# Side-chain preferences of a minibinder against a CipC-like protein

The target is a CipC-like antibiotic response protein from Opisthokonta, possibly a single domain of the full protein. Its binding site is largely helical, with a nonpolar patch bordered by charged side chains and short loops. The binder, an 80-residue miniprotein, meets this site with its first and third helices.

Target sequence: MGHDQSKQAHEAIYGDQPPHESSWTHELIGGAAGFAAMKAYEDHVRSTGQQVSHPLMKEMLAGFAAAEVDKLFETKGLDFLDREEAKRQAVQQAHAIAEEKYGPGGTFNG

Starting binder sequence: QSEEEIRERKKRRSILDSFRDLIRVLRELAEKLSPEERERYLRILDRMEREAESMDRKELVAAIEKLLEIMFEIARLLNQ

Here is the predicted structure of the unmutated complex.
């Protein structure tokens, strides 16, 4: 899922009128959580002017994305879904967004 | 023995795995800090990891959020 699709997934889940939770999928959760991870990372870099190496950025995004999935599963009725699959999707989406936005081996400069 | 207890244990284990992965990343980051700051953050991470063994799911989520804050603190120090 690319940056625009992940942004839309994020807006759908975290917006004012999210779809009923029974309609959520691993891909929707993965896109939303992956974008949230990317947004949190960029907001931090933007506010502090500090960036990290590409490998470390990817590790940070993975941690953020997995943590966001855990938060969603602890606050929403998502027991019908596979939490570990949602985490895999979220990490994959965060990494895909980073590569689309910064290129292979790149990082956010601010 | 109930299936509910098994599911609850699995949920906690999943969150704990996320917590432990972040601890691993943060230790790698901390090793690059100056000796004084490295020792400070390694002590914090060691304490948090010990405390996590007795945390419930809500406490683990809060601990993860604190680890993410620490990640950005260490990243900032490394960039100086």
């Amino acid at each position: 899922m690319g940056h625009d699709q992940s942004k839309q997934a994020h807006e759908a889940i975290y917006g004012d009128q999210p779809p009923h939770e029974s309609s959520w999928t691993h891909e929707l959760i993965g896109g939303a959580a992956g974008f949230a991870a990317m947004k949190a990372y960029e907001d931090h870099v933007r506010s502090t002017g500090q960036q990290v190496s590409h490998p470390l950025m990817k590790e940070m995004l993975a941690g953020f994305a997995a943590a966001e999935v855990d938060k969603l599963f602890e606050t929403k009725g998502l027991d019908f879904l596979d939490r570990e699959e949602a985490k895999r999707q979220a990490v994959q989406q965060a990494h895909a967004i980073a590569e689309e936005k910064y290129g292979p081996g790149g990082t956010f400069n601010g | 023995q109930s299936e509910e207890e098994i599911r609850e244990r699995k949920k906690r284990r999943s969150i704990l795995d996320s917590f432990r992965d972040l601890i691993r990343v943060l230790r790698e980051l901390a090793e690059k800090l100056s000796p004084e700051e490295r020792e400070r953050y390694l002590r914090i991470l060691d304490r948090m990891e010990r405390e996590a063994e007795s945390m419930d799911r809500k406490e683990l989520v809060a601990a993860i959020e604190k680890l993410l804050e620490i990640m950005f603190e260490i990243a900032r120090l490394l960039n100086q």

Nothing here is measured: all structures and effects on binding are model predictions. Each trial applies binder substitutions to the running best, initially the starting design, and is compared with it.

## The edges of the interface

Trial 1 combines K11A, A75I and R76D, which the model estimates to boost binding greatly. On helix 3, Ala75 only grazes the target's Val52, whereas the larger Ile75 packs against target Met60. Asp76 gives up the arginine's contact with target Gln50 and lies loosely by His44 and Thr48. On helix 1, Ala11 forfeits a salt bridge to target Asp79, which binder Arg57 now takes up. Added nonpolar packing may contribute, although no substitution can be credited alone. All three are carried forward.

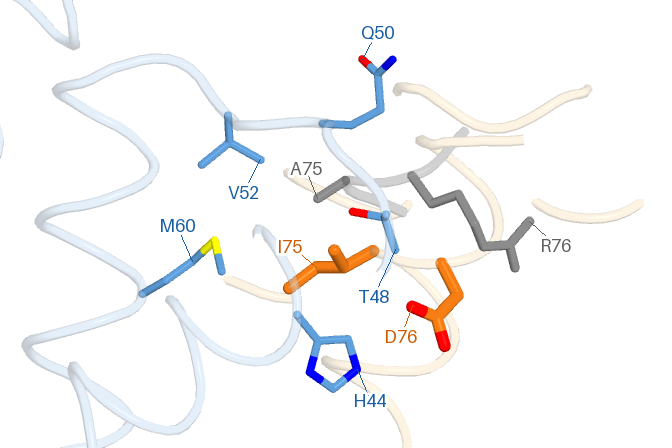
A75I and R76D near target His44, Gln50, Val52 and Met60, with old side chains gray, new ones orange and target residues blue. Here and below, any dashes link polar atoms that lie close in one sampled model; the description keeps to bonds found in a majority of the models.

Trial 2 assesses L29F, R57D and E65Y; the variant is predicted to fall far short of the running best. Arg57, on helix 3, forms salt bridges with the target's Glu74 and Asp79, and aspartate replaces them with a negative charge beside Glu74. Phe29 keeps target Leu56 but loses Met60, while Tyr65 leaves target Lys71 for Ala67 and Glu68. Charge reversal is a plausible cause, and the set is discarded.

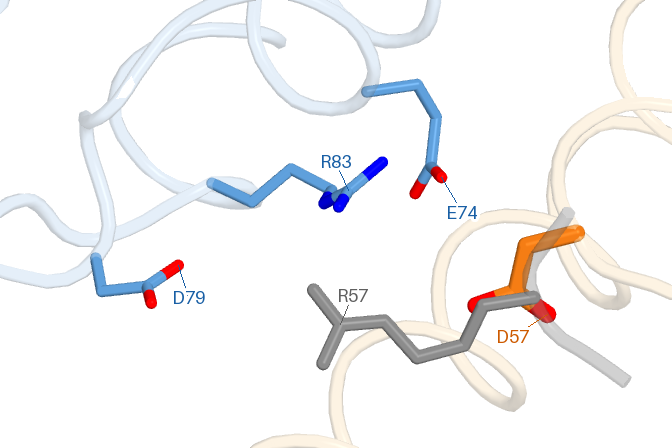
R57D beside target Glu74, Asp79 and Arg83.

## The nonpolar patch and its surroundings

For L29D, K32Y and F72N in trial 3, the predicted outcome is a large loss of affinity. Phe72, on helix 3, rests against the target's Ala40, His44 and Phe64, but the small, polar asparagine only brushes the latter two. Asp29 puts a carboxylate against target Leu56 and near the like charge of Glu59, and Tyr32 finds no lasting partner. Replacing two nonpolar interface residues with polar ones probably accounts for the loss. None is retained.

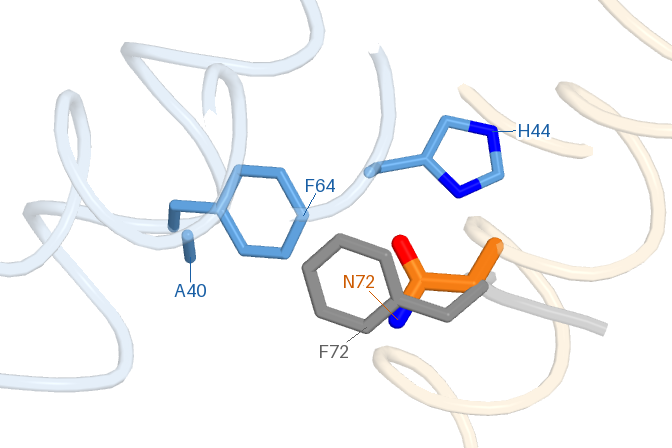
F72N opposite target Ala40, His44 and Phe64.

In trial 4, the I15E, L29V and D76Q form of the binder is expected to grip the target far less tightly. The model cannot place it reliably, so its contacts are unknown. In the running best, Ile15 lies against the target's Asp70, Glu74 and Arg83, where a glutamate might be repelled by the two acids. Valine may also be too short to reach target Leu56 and Met60 as Leu29 does. Asp76 has only glancing contacts to lose. The variant is set aside.

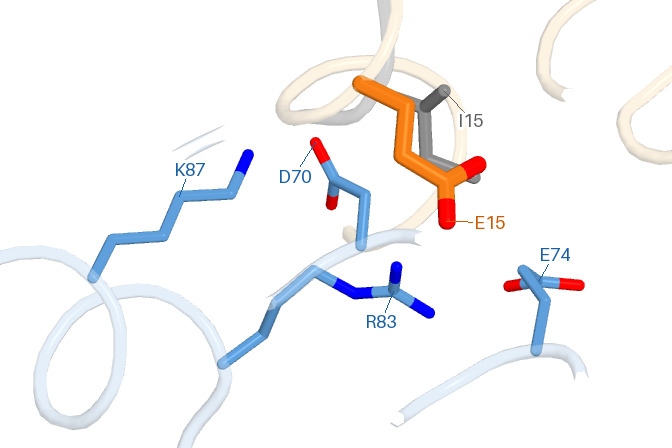
I15E, laid onto the earlier design's pose, near target Asp70, Glu74, Arg83 and Lys87.

Trial 5 introduces L68K alone, and the model estimates that it strengthens binding. Like leucine, the lysine on helix 3 packs against target Phe64, which its hydrocarbon stem allows. Binder Leu22 also gains contact with that ring, while Ile75 leaves target Met60. The new charge sits close to target Lys71, ordinarily an unfavorable arrangement, so the contacts do not readily explain the gain. L68K joins the running best.

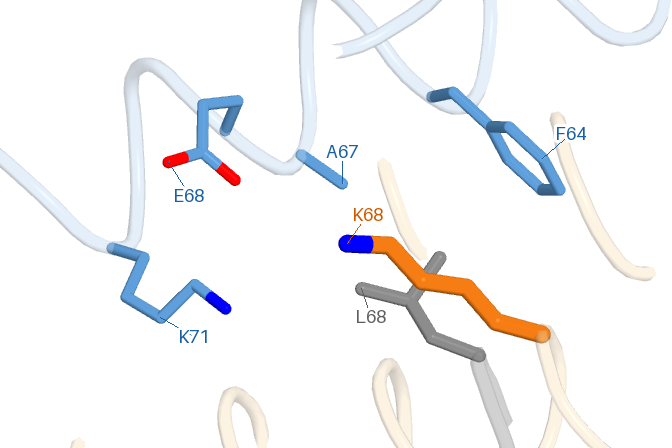
L68K among target Phe64, Ala67, Glu68 and Lys71.

## The polar network around target Asp70 and Lys87

Trial 6 assesses S18T with R57K; the binder is predicted to outperform the running best. On helix 1, threonine preserves the serine's hydrogen bonds to target Asp70 and Lys87 and, with its extra methyl group, also packs against Ala66 and Ala67. Lys57 keeps the salt bridge to target Glu74, loses the one to Asp79, and no longer approaches the positive Arg83. Either change could contribute, and both are carried forward.

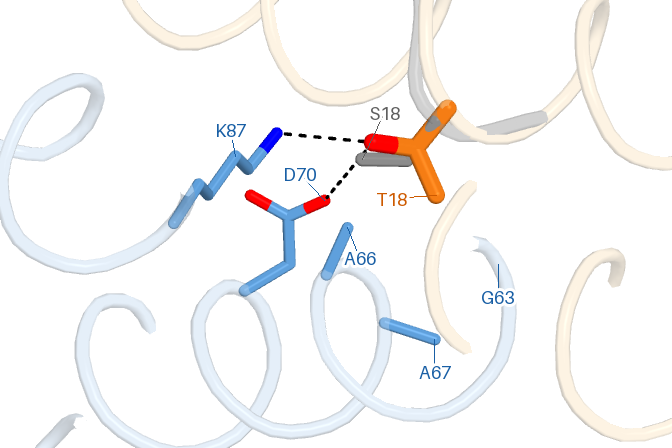
S18T beside target Ala66, Ala67, Asp70 and Lys87.

For S14A and I15M in trial 7, the prediction is a loss of affinity. Lacking a hydroxyl, Ala14 cannot make the serine's side-chain hydrogen bonds to target Glu84 and Lys87, and only the backbone bond to Lys87 survives. Met15 touches target Asp70 and Glu74 just as isoleucine does. The missing hydroxyl is therefore the likelier cause, though it is not tested alone. Neither substitution is kept.

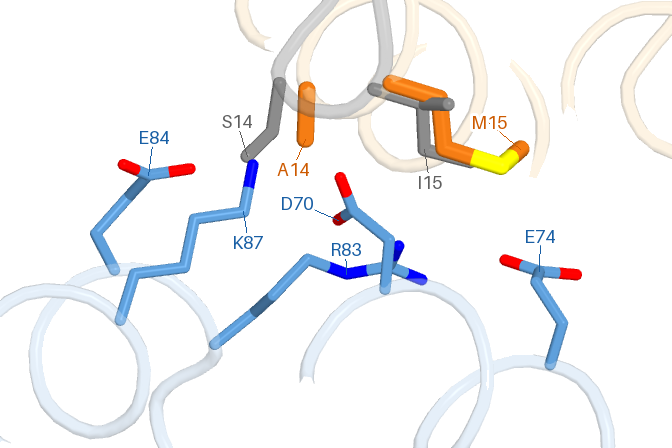
S14A and I15M facing target Asp70, Glu74, Glu84 and Lys87.

## The flanks of the target's central helix

In trial 8, the E28A form is expected to grip the target about as tightly as the running best. Glu28, on helix 1, lies near the like charge of target Glu59, while alanine makes no persistent contact. The apparent repulsion seems to cost little, perhaps because water screens it. Glu28 stays.

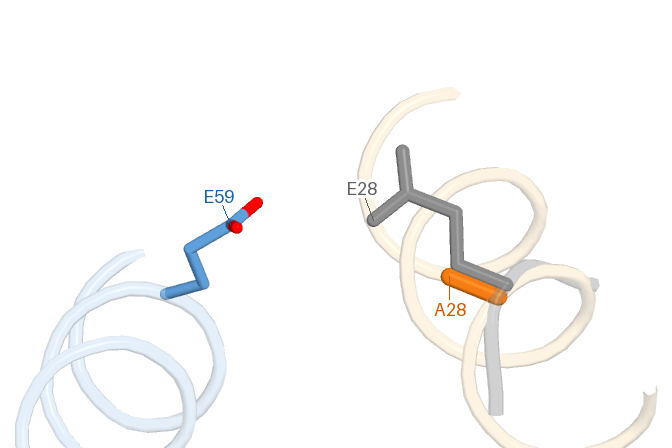
E28A near target Glu59.

Trial 9 makes E28D, which the model estimates to leave binding essentially unchanged. The shorter acid also withdraws from target Glu59 without finding another partner, supporting the view that this position contributes little. The running best stands.

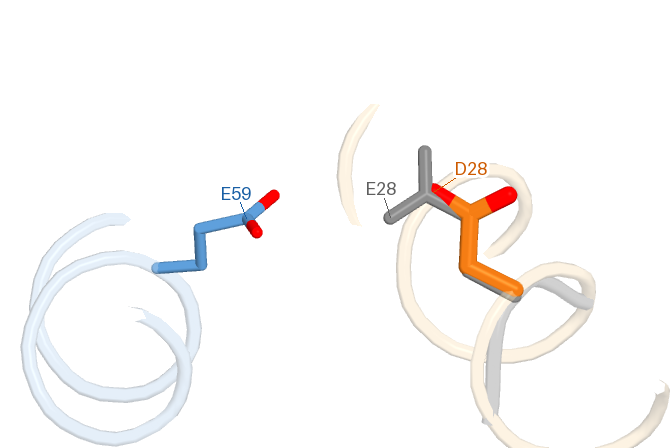
E28D near target Glu59.

Trial 10 assesses K68Y; the binder is predicted to underperform the running best by a wide margin. Tyrosine keeps the contact with target Phe64, hydrogen-bonds to its backbone and reaches Ala67. Elsewhere, however, binder Leu22, Val61 and Phe72 lose their contacts with target Phe64, Lys71 and Tyr41, respectively. The rigid ring may displace its neighbors in a space that accommodates leucine or lysine. Lys68 is retained.

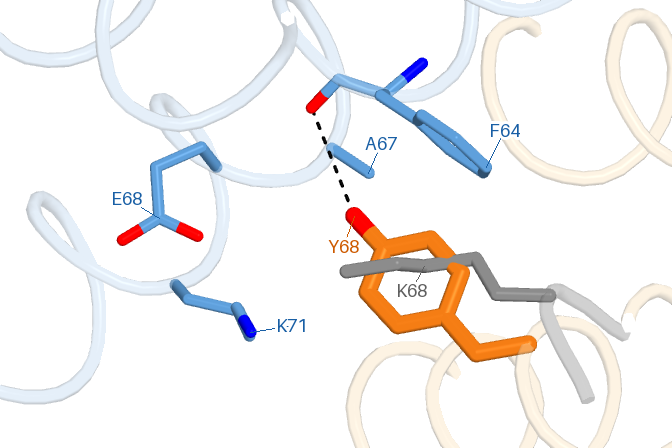
K68Y among target Phe64, Ala67, Glu68 and Lys71.

For I15V and K68L in trial 11, no appreciable change in affinity is predicted. The smaller Val15 keeps target Asp70 but loses Glu74. Leu68 still packs against target Phe64, without placing a charge by Lys71. Since lysine is favored over leucine in trial 5, either valine compensates or that advantage depends on the surrounding sequence. The pair is not adopted.

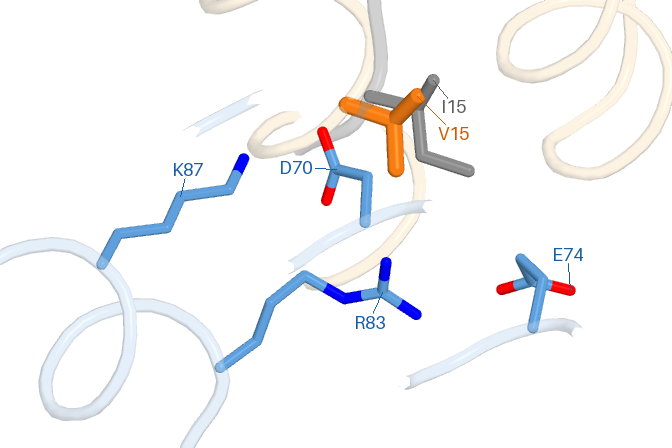
I15V near target Asp70 and Glu74.

In trial 12, the A11G, V25I and E28D form is expected to hold the target about as tightly as the running best. Gly11, like alanine, is barely in reach of target Arg83. Ile25 packs against target Glu59 as valine does, gaining no partner for its extra carbon, and Asp28 again makes no lasting contact. These helix 1 positions appear to tolerate modest changes in size. None is carried forward.

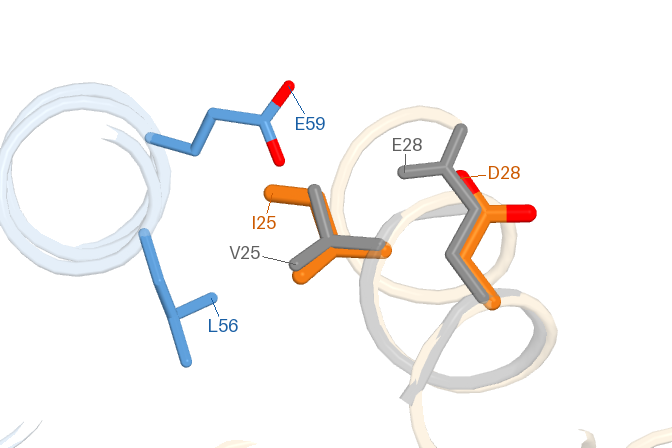
V25I and E28D beside target Leu56 and Glu59.

Trial 13 combines S14T, I64K and K68E, which the model estimates to diminish binding sharply. Thr14 preserves the serine's hydrogen bonds to target Glu84 and Lys87, and binder Glu68 still touches target Phe64. Where Ile64 makes only light contact, Lys64 packs against target Ala67 and forms a salt bridge with Asp70. Meanwhile, binder Thr18 loses its bond to Asp70, and Phe72 parts from target Phe64. Lys64 may compete with Thr18, but the charge reversal at binder position 68 could also be responsible. The set is discarded.

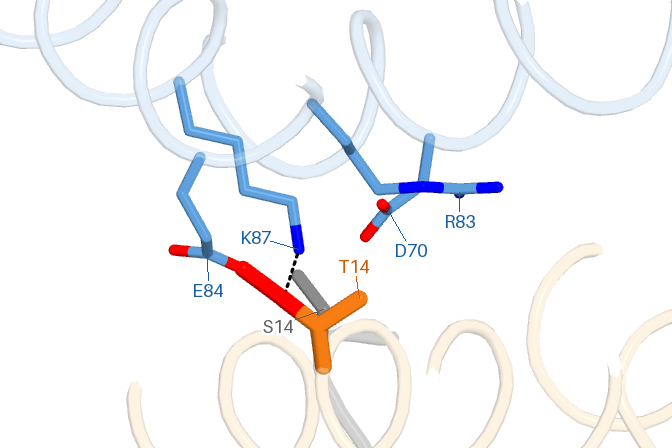
S14T near target Glu84 and Lys87.

## Contacts from the helix ends and the center

Trial 14 assesses R7Y, R24K and K57R; the binder is predicted to perform like the running best. Near the start of helix 1, Tyr7 turns a faint contact with target Asp79 into packing and a hydrogen bond, while Lys24 loses the arginine's salt bridge to target Glu59. Arg57 keeps the bridge to target Glu74 but approaches Arg83. These effects may cancel or may each be small, and the running best is unchanged.

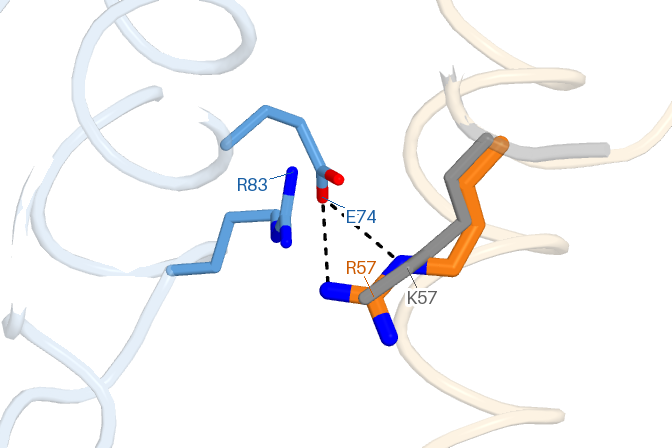
K57R beside target Glu74 and Arg83.

For L22F and D76L in trial 15, the predicted affinity is about the same. Phe22 covers target Gly63 and Phe64, as leucine does; the glycine's lack of a side chain may leave room for the ring. Leu76 trades the aspartate's hydrogen bond to target His44 for packing against Gln50. Binder Thr18 also loses contact with target Ala67 and Asp70. Neither substitution is adopted.

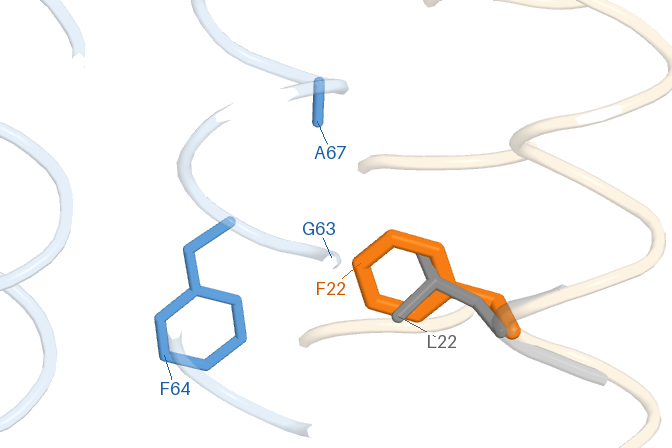
L22F against target Gly63, Phe64 and Ala67.

In trial 16, the I75Y form is expected to grip the target much as the running best does. Ile75 rests on target Val52, whereas tyrosine reaches Val45, Gln50, His54 and Met60 and hydrogen-bonds to the backbone of Gln51. Binder Leu22 and Arg24, however, lose their contacts with target Phe64 and Glu59, which may offset the broader footprint. Ile75 stays.

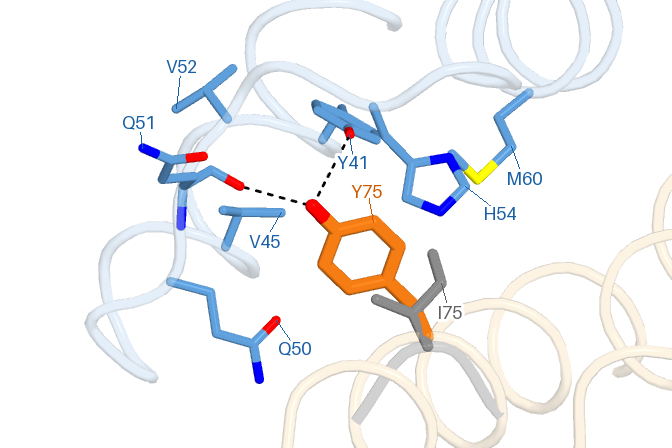
I75Y among target Val45, Gln50, Gln51, Val52, His54 and Met60.

## The interface as a whole

The best design overall comes from trial 6 and carries K11A, S18T, R57K, L68K, A75I and R76D. Its interface is modelled with confidence, and it is predicted to bind far better than the starting design.

Final binder sequence: QSEEEIRERKARRSILDTFRDLIRVLRELAEKLSPEERERYLRILDRMEREAESMDKKELVAAIEKLKEIMFEIIDLLNQ

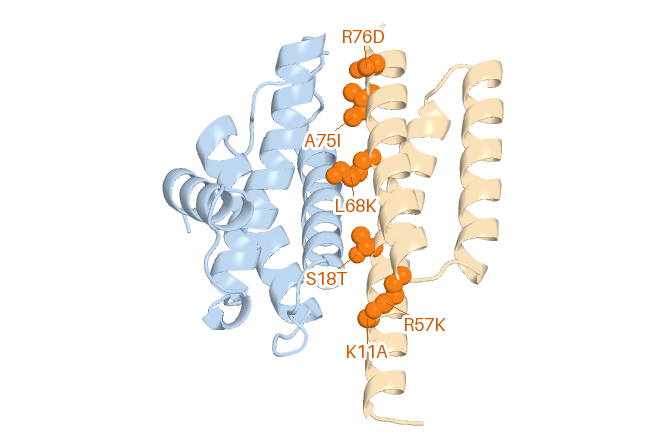
The final complex, with the target pale blue, the binder pale orange and side chains that differ from the start shown as orange spheres.

The predictions favor a binder that covers the target's Leu56, Met60 and Phe64 with nonpolar side chains, supplied here by Leu22, Leu29, Met71 and Phe72. Binder position 68 also meets target Phe64 and favors lysine, with leucine workable, while position 75 accepts isoleucine or tyrosine. At the polar end, the favored arrangement has a hydroxyl at binder position 14 for target Glu84 and Lys87, threonine at 18 for target Asp70 and Lys87, a nonpolar residue at 15, and a positive charge at 57 for target Glu74. Binder position 28 appears tolerant.

The clearest change to avoid is tyrosine at binder position 68. The predictions also disfavor designs with acids at binder positions 15, 29, 57 or 68, lysine at 64, asparagine at 72, or valine or phenylalanine at 29, although each of these is seen only alongside other substitutions.